Antibody Fv design against a DUF6894 domain-containing protein

The starting antibody covered a surface of the Salinarimonas soli DUF6894 domain-containing protein made of β-strands and their neighbouring loops. Its heavy chain lay across the strands and the edge of a short helix, while its light chain met a mostly hydrophobic patch beside them. All structures and binding changes here came from a computational model that assessed predicted interfaces, and none was measured.

Target sequence: MCAYRFHCTNGTDLVVDETGHMIELESDLSDRAADVALEVLLRFPITDLSAWLVTVQDGDGRQVDVIGFDELLDLACRKPRVLATFGHGQQEAHAPGA

Starting Fv: VH: QVQLVQSGAEVKKPGSSVKVSCKASGYTGKYDFIHWVRQAPGQGLEWIGYILRGYGNKEYNQNFKDKATITADESTNTAYMELSSLRSEDTAFYFCARWAFPKDYWGQGTTVTVSS VL: DIQLTQSPSSLSASVGDRVTMSCKSSQSLLNKYSPIYSLAWYQQKPGKAPKLLIYWADKLESGVPSRFSGSGSGTDFTLTISSLQPEDIATYYCHQLKSGRTFGGGTKLEIK

Backbone model:
Amino acid sequence: MCAYRFHCTNGTDLVVDETGHMIELESDLSDRAADVALEVLLRFPITDLSAWLVTVQDGDGRQVDVIGFDELLDLACRKPRVLATFGHGQQEAHAPGA
Amino acid sequence: QVQLVQSGAEVKKPGSSVKVSCKASGYTGKYDFIHWVRQAPGQGLEWIGYILRGYGNKEYNQNFKDKATITADESTNTAYMELSSLRSEDTAFYFCARWAFPKDYWGQGTTVTVSS
Amino acid sequence: DIQLTQSPSSLSASVGDRVTMSCKSSQSLLNKYSPIYSLAWYQQKPGKAPKLLIYWADKLESGVPSRFSGSGSGTDFTLTISSLQPEDIATYYCHQLKSGRTFGGGTKLEIK
């Protein structure tokens, strides 16, 4: 289990992950990044998602991944928490509006 | 582990153009900010502009809007900067830099020499 | 447009000295969404690319010797070298990334 930081930026504006996140498996990084992107969108009036990224840094401050908000929100829409009583396969992923 | 490797030195005549490349290696992500910075001999650093690879967004320093064109090739992870209508005052070191927020990674620099 | 003014423009010191240099911004560099300052310090040796030393005003980049430190807030920032070493001969630039990207004019550091 390692500490990671999930900072968000559009190249000019910055949302700093002040506390960090303890992550057990590297395969969980994209799920946590999606949660962080959603939290940022709930906190701030961001309308152009195409410019926003989550940067993932390890405990030494090394960047280990960079993921677009639009990709993360697409991933978040596919998770079971957005599914409701579908009996056959998944609905198509929805591209969220701003 | 991220490396930016720039194309080699160029010697050009006034009025010509030059295209400098900046290839990112050790980075497999789809998105990053690639900036270009100029340094004339004995002078400070001057920001030229950037491209956001993956989305294609660009911004230029006003002083370079008519001089520089920044592009990228997504299939090769390579950014390009083309300088047009070269003059002797365009003789400089040209660096690319990857903004990996909060940190930057820099290429080794490319010397462009403009002489008649 | 945010202007950065560095002082002094050049500085001469002896090995072992404590060295400080200043960067002043025309506007606050406090970030819009987070309590950090969008200011970095770079070291550049002749013929080489700039090397990041300090980000967010006071965070030391990985692999940078602990004798380097950054401080300051708002519009006034300082780079400090606690005990100058011969390999610290370089020009030092501050750099803001709050609005566009602007470099200070640099402080050239020489060893006596």
């Amino acid at each position: 289990m390692c500490a990671y930081r999930f900072h968000c930026t559009n190249g000019t504006d910055l949302v700093v992950d002040e506390t960090g996140h303890m992550i057990e498996l590297e395969s969980d990084l994209s799920d946590r990044a999606a949660d962080v992107a959603l939290e940022v969108l709930l906190r701030f009036p961001i309308t152009d998602l195409s410019a926003w990224l989550v940067t993932v840094q390890d405990g030494d401050g090394r960047q280990v991944d960079v993921i677009g908000f639009d990709e993360l929100l697409d991933l978040a829409c596919r998770k079971p928490r957005v599914l409701a009583t579908f009996g056959h396969g998944q609905q198509e992923a929805h591209a969220p509006g701003a | 582990q991220v490396q930016l490797v720039q194309s080699g030195a160029e010697v050009k005549k006034p009025g010509s153009s030059v295209k400098v490349s900046c290839k990112a290696s050790g980075y497999t992500g789809k998105y990053d900010f690639i900036h270009w910075v100029r340094q004339a001999p004995g002078q400070g650093l001057e920001w030229i502009g950037y491209i956001l690879r993956g989305y294609g967004n660009k911004e230029y320093n006003q002083n370079f809007k008519d001089k520089a064109t920044i592009t990228a090739d997504e299939s090769t992870n390579t950014a390009y900067m083309e300088l047009s209508s070269l003059r002797s005052e365009d003789t400089a070191f040209y660096f690319c830099a990857r903004w990996a927020f909060p940190k930057d990674y820099w290429g080794q620099g490319t010397t462009v020499t403009v002489s008649s | 447009d945010i202007q950065l003014t560095q002082s002094p423009s050049s500085l001469s010191a002896s090995v072992g000295d404590r060295v400080t240099m200043s960067c002043k911004s025309s506007q606050s560099l406090l970030n819009k969404y987070s309590p950090i300052y969008s200011l970095a310090w770079y070291q550049q040796k002749p013929g080489k690319a700039p090397k990041l030393l300090i980000y967010w005003a006071d965070k030391l980049e990985s692999g940078v010797p602990s004798r380097f430190s950054g401080s300051g807030s708002g519009t006034d920032f300082t780079l400090t070298i606690s005990s100058l070493q011969p390999e610290d001969i370089a020009t030092y630039y501050c750099h803001q990334l709050k609005s566009g990207r602007t470099f200070g004019g640099g402080t050239k550091l020489e060893i006596k």

Binder residues carry the prefix H: (heavy chain) or L: (light chain), and residues without a prefix belong to the target. Numbering runs sequentially along each chain. A script chose the swaps, and each candidate was compared with the parent sequence, the best design up to that point.

1. The first candidate combined L:I36F and L:S62G. L:Ile36, in CDR-L1, had rested against Leu14 and Val16, while L:Ser62 had only grazed Asp60. The modelled interaction got weaker, and the starting sequence stayed as the parent. L:Phe36 reached the same residues as the isoleucine, L:Gly62 made no lasting contact, and L:Asn31 lost its hold on Leu14. The larger ring may have disturbed its own loop without finding new surface, though the glycine could also have contributed.

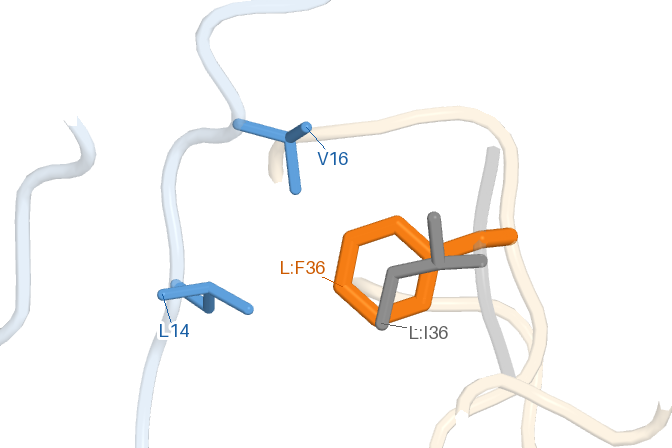
The L:I36F swap beside Leu14 and Val16, with the old side chain in gray, the new one in orange and target residues in blue. Each close-up shows one of several predicted models, with close polar atoms joined by dashes; only those that persist from model to model count as bonds in the text.

2. H:Y55D was paired with L:Y33T. H:Tyr55 had leaned on Ser50 and hydrogen-bonded to its backbone, and L:Tyr33 had spread across Asp13, Leu14, Val15, Phe44 and Trp52. The predicted effect was strongly negative, so both swaps were dropped. The model could not place this candidate reliably, leaving no new contacts to read. Threonine was probably too small to cover the hydrophobic patch, and aspartate may have been unwelcome near the target's acidic residues.

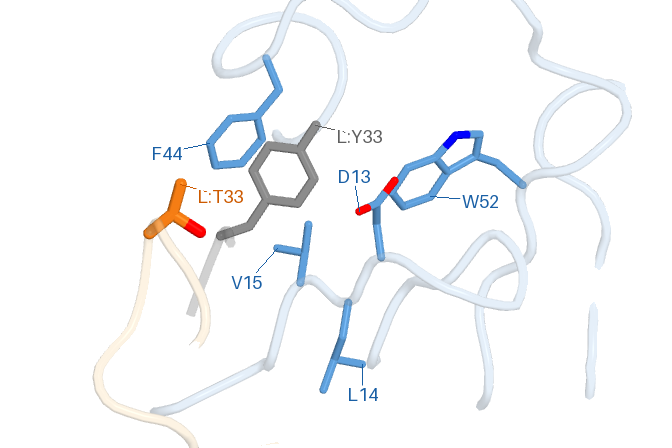
L:Y33T laid onto the parent's pose, with Asp13, Leu14, Val15, Phe44 and Trp52.

3. H:G29F came alone, at a CDR-H1 glycine that had made no steady contact with the target. This candidate was expected to be a stronger binder and became the parent sequence. The new phenylalanine lay along Gln63, Val64, Asp65 and Val66, although H:Pro102 lost its contact with Gln57. As the only swap, it could take the credit, most likely because its ring buried a stretch of strand that glycine had left uncovered.

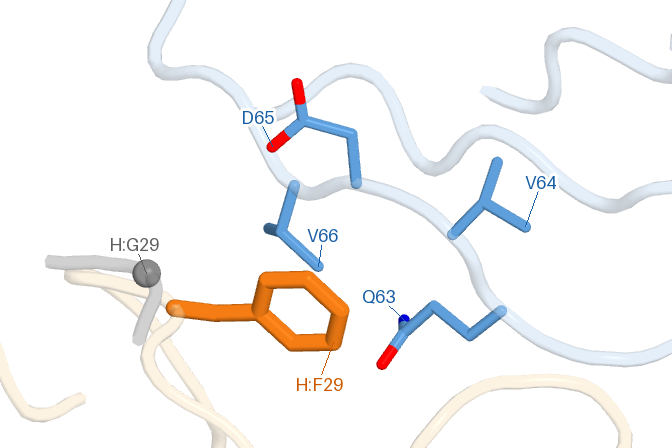
H:G29F alongside Gln63, Val64, Asp65 and Val66.

4. Next came H:N57L with H:W99Q. H:Asn57 had just brushed Ala51, and H:Trp99, in CDR-H3, had sat against Gly11. The modelled interaction got much weaker, and the parent was kept. No trustworthy pose emerged. Glycine leaves the backbone exposed for a flat ring to lie on, so losing the tryptophan was a plausible cause, but its effect could not be separated from that of the leucine.

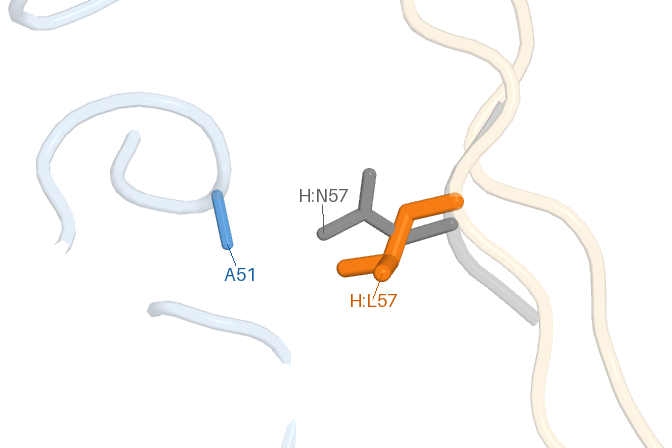
H:N57L near Ala51, superimposed on the parent's pose.

5. This candidate carried H:F29L, L:Y33F and L:S34I. H:Phe29 had covered the strand from Gln63 to Val66, and L:Tyr33 had touched Asp13, Val15, Phe44 and Trp52. L:Ser34 had nestled against Val16 and hydrogen-bonded to its backbone. A far weaker binder was predicted, and none of the swaps was retained. The binding arrangement was too uncertain to interpret. Isoleucine could not have made the serine's side-chain hydrogen bond, and the other swaps removed a ring and a hydroxyl, so several modest losses may have added up.

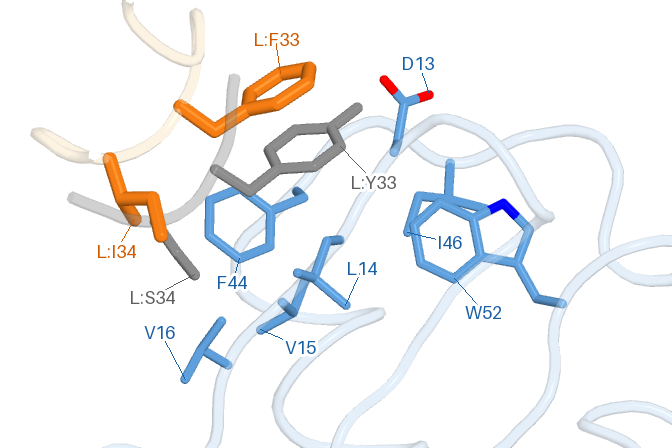
L:Y33F and L:S34I laid onto the parent's pose, near Asp13, Leu14, Val15, Val16, Phe44, Ile46 and Trp52.

6. H:Y50Q, H:A100N and L:S34Y were tried together. H:Tyr50 had made only glancing contact with Asn10, as had H:Ala100 with Gln57 and Gln63, while L:Ser34 had bonded to the Val16 backbone. The predicted effect was again sharply negative, leaving the parent unchanged. The model settled on no dependable complex. Both candidates that put a bulkier residue at L:34 had fared badly, which suggested a need for a small polar side chain, although each carried other swaps.

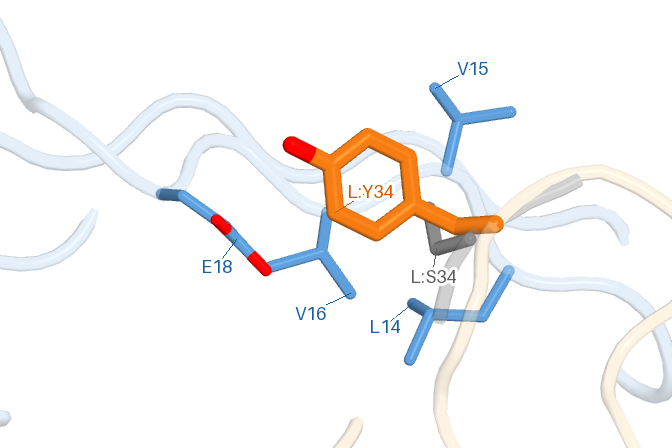
L:S34Y beside Leu14, Val15, Val16 and Glu18.

7. H:Y55K was combined with L:N31Y. In the parent, H:Tyr55 had rested on Ser50 and L:Asn31 on Leu14. The modelled interaction got stronger, and both swaps were carried forward. H:Lys55 lay against Ser50 and Leu53 and formed a salt bridge with Asp70. L:Tyr31 kept the Leu14 contact, L:Tyr33 gained Pro45, and H:Tyr31 lost Gly68. A long, positively charged side chain seemed to suit this acidic edge, consistent with the poor showing of aspartate in candidate 2, but the new tyrosine may have shared in the gain.

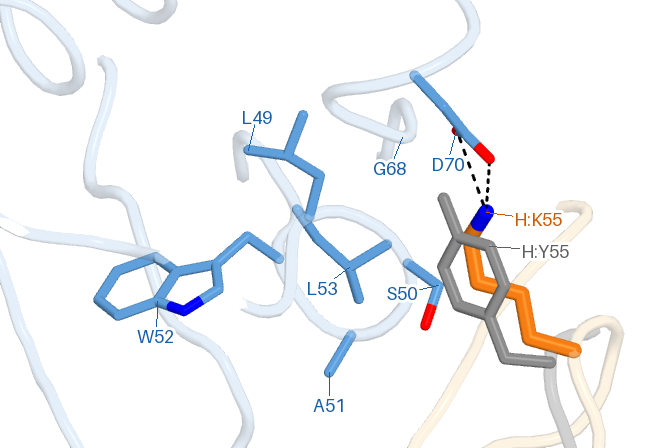
H:Y55K among target residues including Ser50, Leu53 and Asp70.

8. The swaps here were H:F33Y and L:R101Y. H:Phe33 had contacted Asn10, Gly11 and Leu53, and L:Arg101, in CDR-L3, had hydrogen-bonded to the Gly11 backbone. The predicted effect was positive, making this the new parent sequence. H:Tyr33 stayed against Asn10 and Leu53 and added hydrogen bonds to the backbones of Asn10 and Ala51, while L:Tyr101 settled on Gly11 and Thr12. Nearby, H:Asn57 gained a hydrogen bond to Ser50 and L:Tyr31 reached Thr12, though H:Phe101 lost its backbone bond to Gln57. The added hydroxyl at H:33 probably satisfied exposed backbone groups while preserving the ring's packing, but neither swap was tested alone.

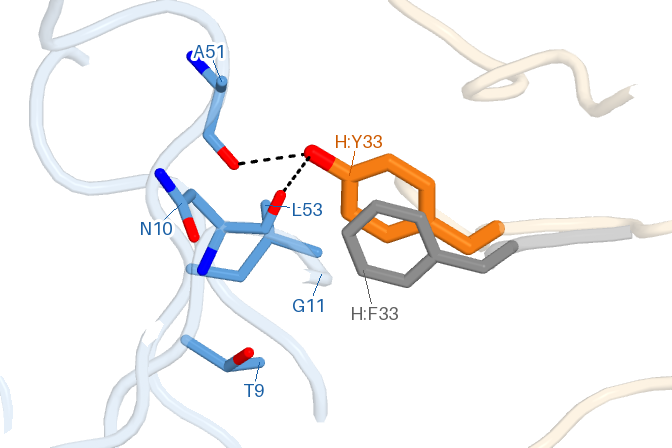
H:F33Y with Thr9, Asn10, Gly11, Ala51 and Leu53.

9. H:F29M and L:Y33W were joined by the reversion L:Y31N. H:Phe29 had lain along Gln63 to Val66, L:Tyr31 along Thr12 to Leu14, and L:Tyr33 over Asp13, Val15, Phe44, Pro45 and Trp52. The result was expected to be a weaker binder and was set aside. Methionine touched the same strand residues as phenylalanine, and tryptophan even extended to Ile46, but L:Asn31 retained only Leu14. Reduced coverage of that loop may have mattered, as may the exchange of a rigid ring for flexible methionine.

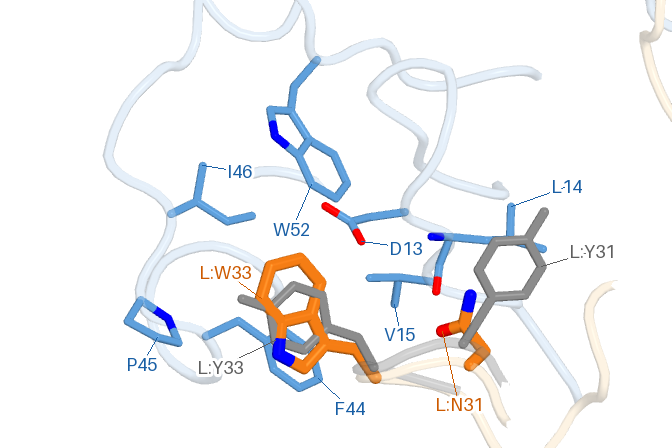
L:Y33W and L:Y31N near Asp13, Leu14, Val15, Phe44, Pro45, Ile46 and Trp52.

10. Tyrosines were exchanged in H:Y33H, L:Y33A and L:Y101G. H:Tyr33 had linked Asn10 with Ala51 and Leu53, L:Tyr33 had covered the patch around Phe44 and Trp52, and L:Tyr101 had rested on Gly11 and Thr12. The modelled interaction became far weaker, so the parent stood. H:His33 hydrogen-bonded to the Asn10 and Gly11 backbones but no longer to Ala51. L:Ala33 reached only Val15 and Phe44, L:Gly101 had no stable contact, and L:Tyr31 lost Thr12 and Asp13. New heavy-chain hydrogen bonds, including ones from H:His35 and H:Tyr50, apparently could not make up for the lost light-chain packing.

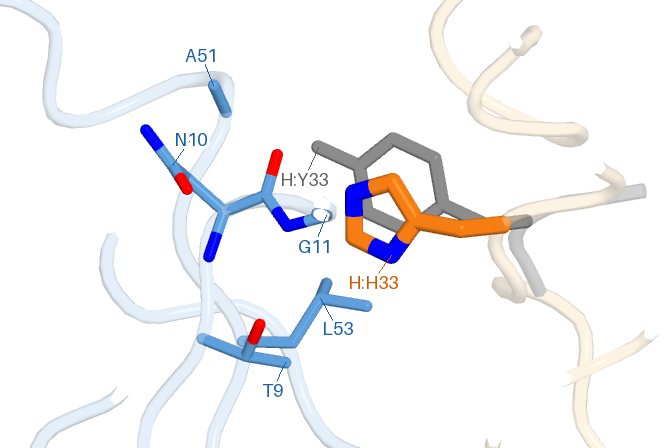
H:Y33H with Thr9, Asn10, Gly11, Ala51 and Leu53.

11. H:Y33L accompanied H:R98S. H:Tyr33 had bonded to the Asn10 and Ala51 backbones, and H:Arg98 had hydrogen-bonded to Gln63. The predicted effect was negative, and neither swap was kept. Leucine touched only Leu53, and serine made no persistent contact. H:Phe101 picked up Thr9 and Gly11, but this packing seemingly did not replace the hydrogen bonds lost at both swapped positions.

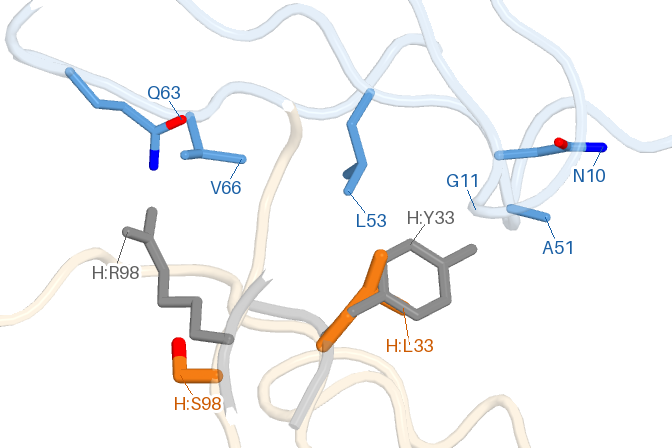
H:Y33L and H:R98S with Asn10, Gly11, Ala51, Leu53, Gln63 and Val66.

12. This candidate brought together H:G26Y, H:Y31H and H:F101Q. H:Gly26 had had no regular target contact, H:Tyr31 had lain against Leu53, Ile67 and Gly68, and H:Phe101 had only skimmed Gln57. A stronger binder was predicted, and all the swaps passed into the parent sequence. H:His31 hydrogen-bonded to Glu71, with which H:Lys55 now also formed a salt bridge. H:Gln101 fitted against Thr9 and Leu14, and its backbone bonded to Thr55 and Gln63, while the H:Ala100 backbone also bonded to Gln63. Better polar pairing at the acidic edge and a closer seating of CDR-H3 were both plausible reasons. H:Tyr26 still did not engage the target, so the contacts gave it no clear role.

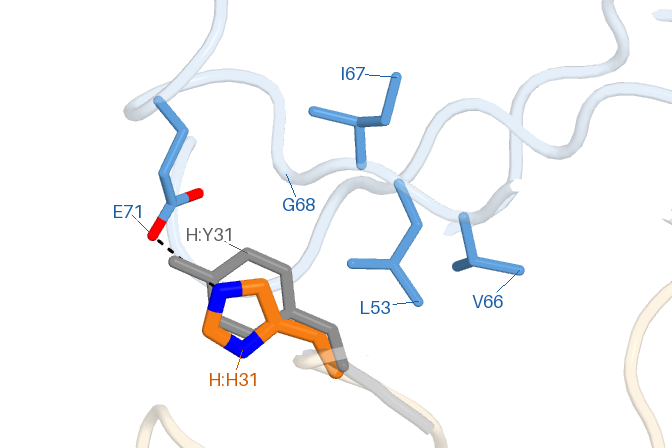
H:Y31H with Leu53, Val66, Ile67, Gly68 and Glu71.

13. H:K103E was tried with L:Y33I. H:Lys103 had been in marginal contact with Gly61, and L:Tyr33 had spanned Asp13, Val15, Phe44, Pro45 and Trp52. The modelled interaction weakened, and the parent was retained. H:Glu103 met Arg62 and Gln63, bonding to the latter's backbone. L:Ile33 made a backbone hydrogen bond to Asp13 and kept most of the patch, but missed Pro45. Elsewhere, H:Gln101 lost Thr9 and Leu14, and H:Lys55 lost its bridge to Glu71. The new contacts may have come at the cost of a poorer overall fit.

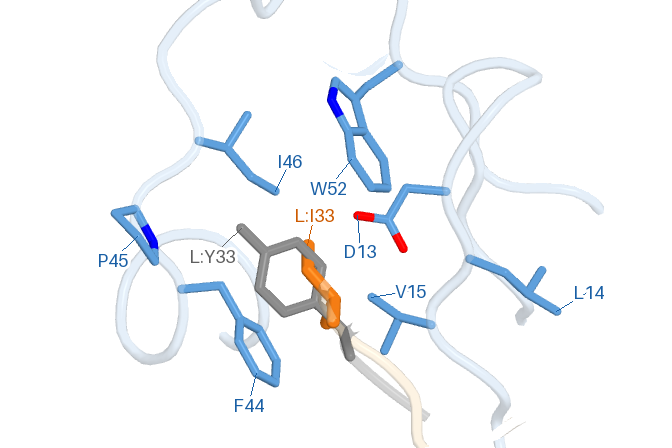
L:Y33I with Asp13, Leu14, Val15, Phe44, Pro45, Ile46 and Trp52.

14. H:F29S and H:L52V each shortened a side chain. H:Phe29 had covered Gln63 to Val66, and H:Leu52 had pressed against Leu53. This candidate was expected to be a much weaker binder and was discarded. Both replacements made only faint contact with their former partners. The bridge from H:Lys55 to Glu71 also disappeared, as did the bonds from H:Asn57 to Ser50 and from H:Ala100 to Gln63. Lost hydrophobic packing was the likely cause, in keeping with the predicted benefit of phenylalanine in candidate 3.

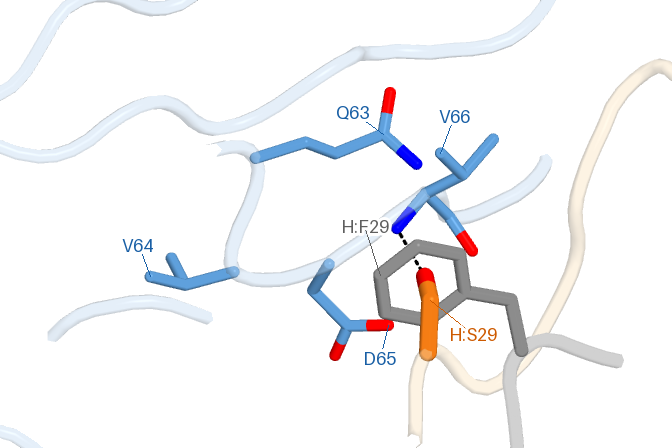
H:F29S alongside Gln63, Val64, Asp65 and Val66.

15. H:K55N was paired with L:Y33R. H:Lys55 had formed salt bridges with Asp70 and Glu71, and L:Tyr33 had occupied the patch including Phe44 and Trp52. The predicted effect was negative, so the parent stayed. H:Asn55 made only a hydrogen bond to the Ser50 backbone, and H:His31 lost its bond to Glu71. L:Arg33 gained a salt bridge with Asp13 and a bond to the Pro45 backbone but no longer reached Trp52. These polar gains probably fell short of what was lost in charge pairing and aromatic packing.

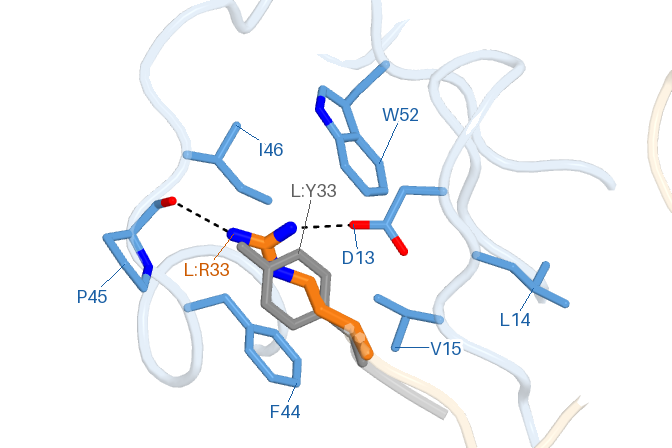
L:Y33R with Asp13, Leu14, Val15, Phe44, Pro45, Ile46 and Trp52.

The best design overall was candidate 12, which carried H:G26Y, H:G29F, H:Y31H, H:F33Y, H:Y55K, H:F101Q, L:N31Y and L:R101Y. It was expected to be a much stronger binder than the starting Fv, and its interface was modelled with confidence.

Final Fv: VH: QVQLVQSGAEVKKPGSSVKVSCKASYYTFKHDYIHWVRQAPGQGLEWIGYILRGKGNKEYNQNFKDKATITADESTNTAYMELSSLRSEDTAFYFCARWAQPKDYWGQGTTVTVSS VL: DIQLTQSPSSLSASVGDRVTMSCKSSQSLLYKYSPIYSLAWYQQKPGKAPKLLIYWADKLESGVPSRFSGSGSGTDFTLTISSLQPEDIATYYCHQLKSGYTFGGGTKLEIK

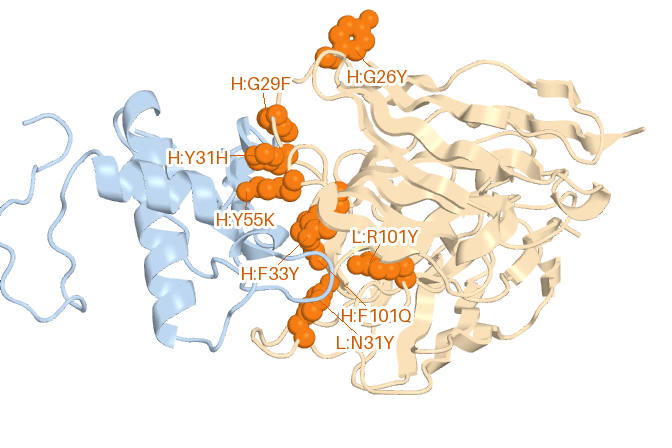
The whole final complex, with the target in pale blue, the binder in pale orange and side chains that differ from the start as orange spheres.

The predictions favored aromatic coverage of the target's exposed strand and loops. The clearest case was phenylalanine at H:29 over Gln63 to Val66, the only swap tested alone. Tyrosine was preferred at H:33, where it both packed and bonded to backbone, and at L:31 and L:101 along Thr12 to Leu14. At L:33, over Val15, Phe44, Pro45 and Trp52, every candidate that replaced tyrosine fared worse, though always alongside other swaps. The favored design also kept hydrophobic L:Ile36 and L:Trp56 on Leu14 and Val16, and H:Leu52 on Leu53.

Around that packing, the predictions favored a positive charge at H:55 facing Asp70 and Glu71, with a hydrogen-bonding histidine at H:31. They also favored a small polar serine at L:34, and H:Arg98 and H:Gln101 holding CDR-H3 against Gln63. The changes to avoid, judging mostly from combined swaps, were shrinking the contact rings, removing H:Trp99, adding bulk at L:34 or L:36, and making H:55 acidic or neutral. Extra hydrogen bonds did not rescue candidates that gave up established packing.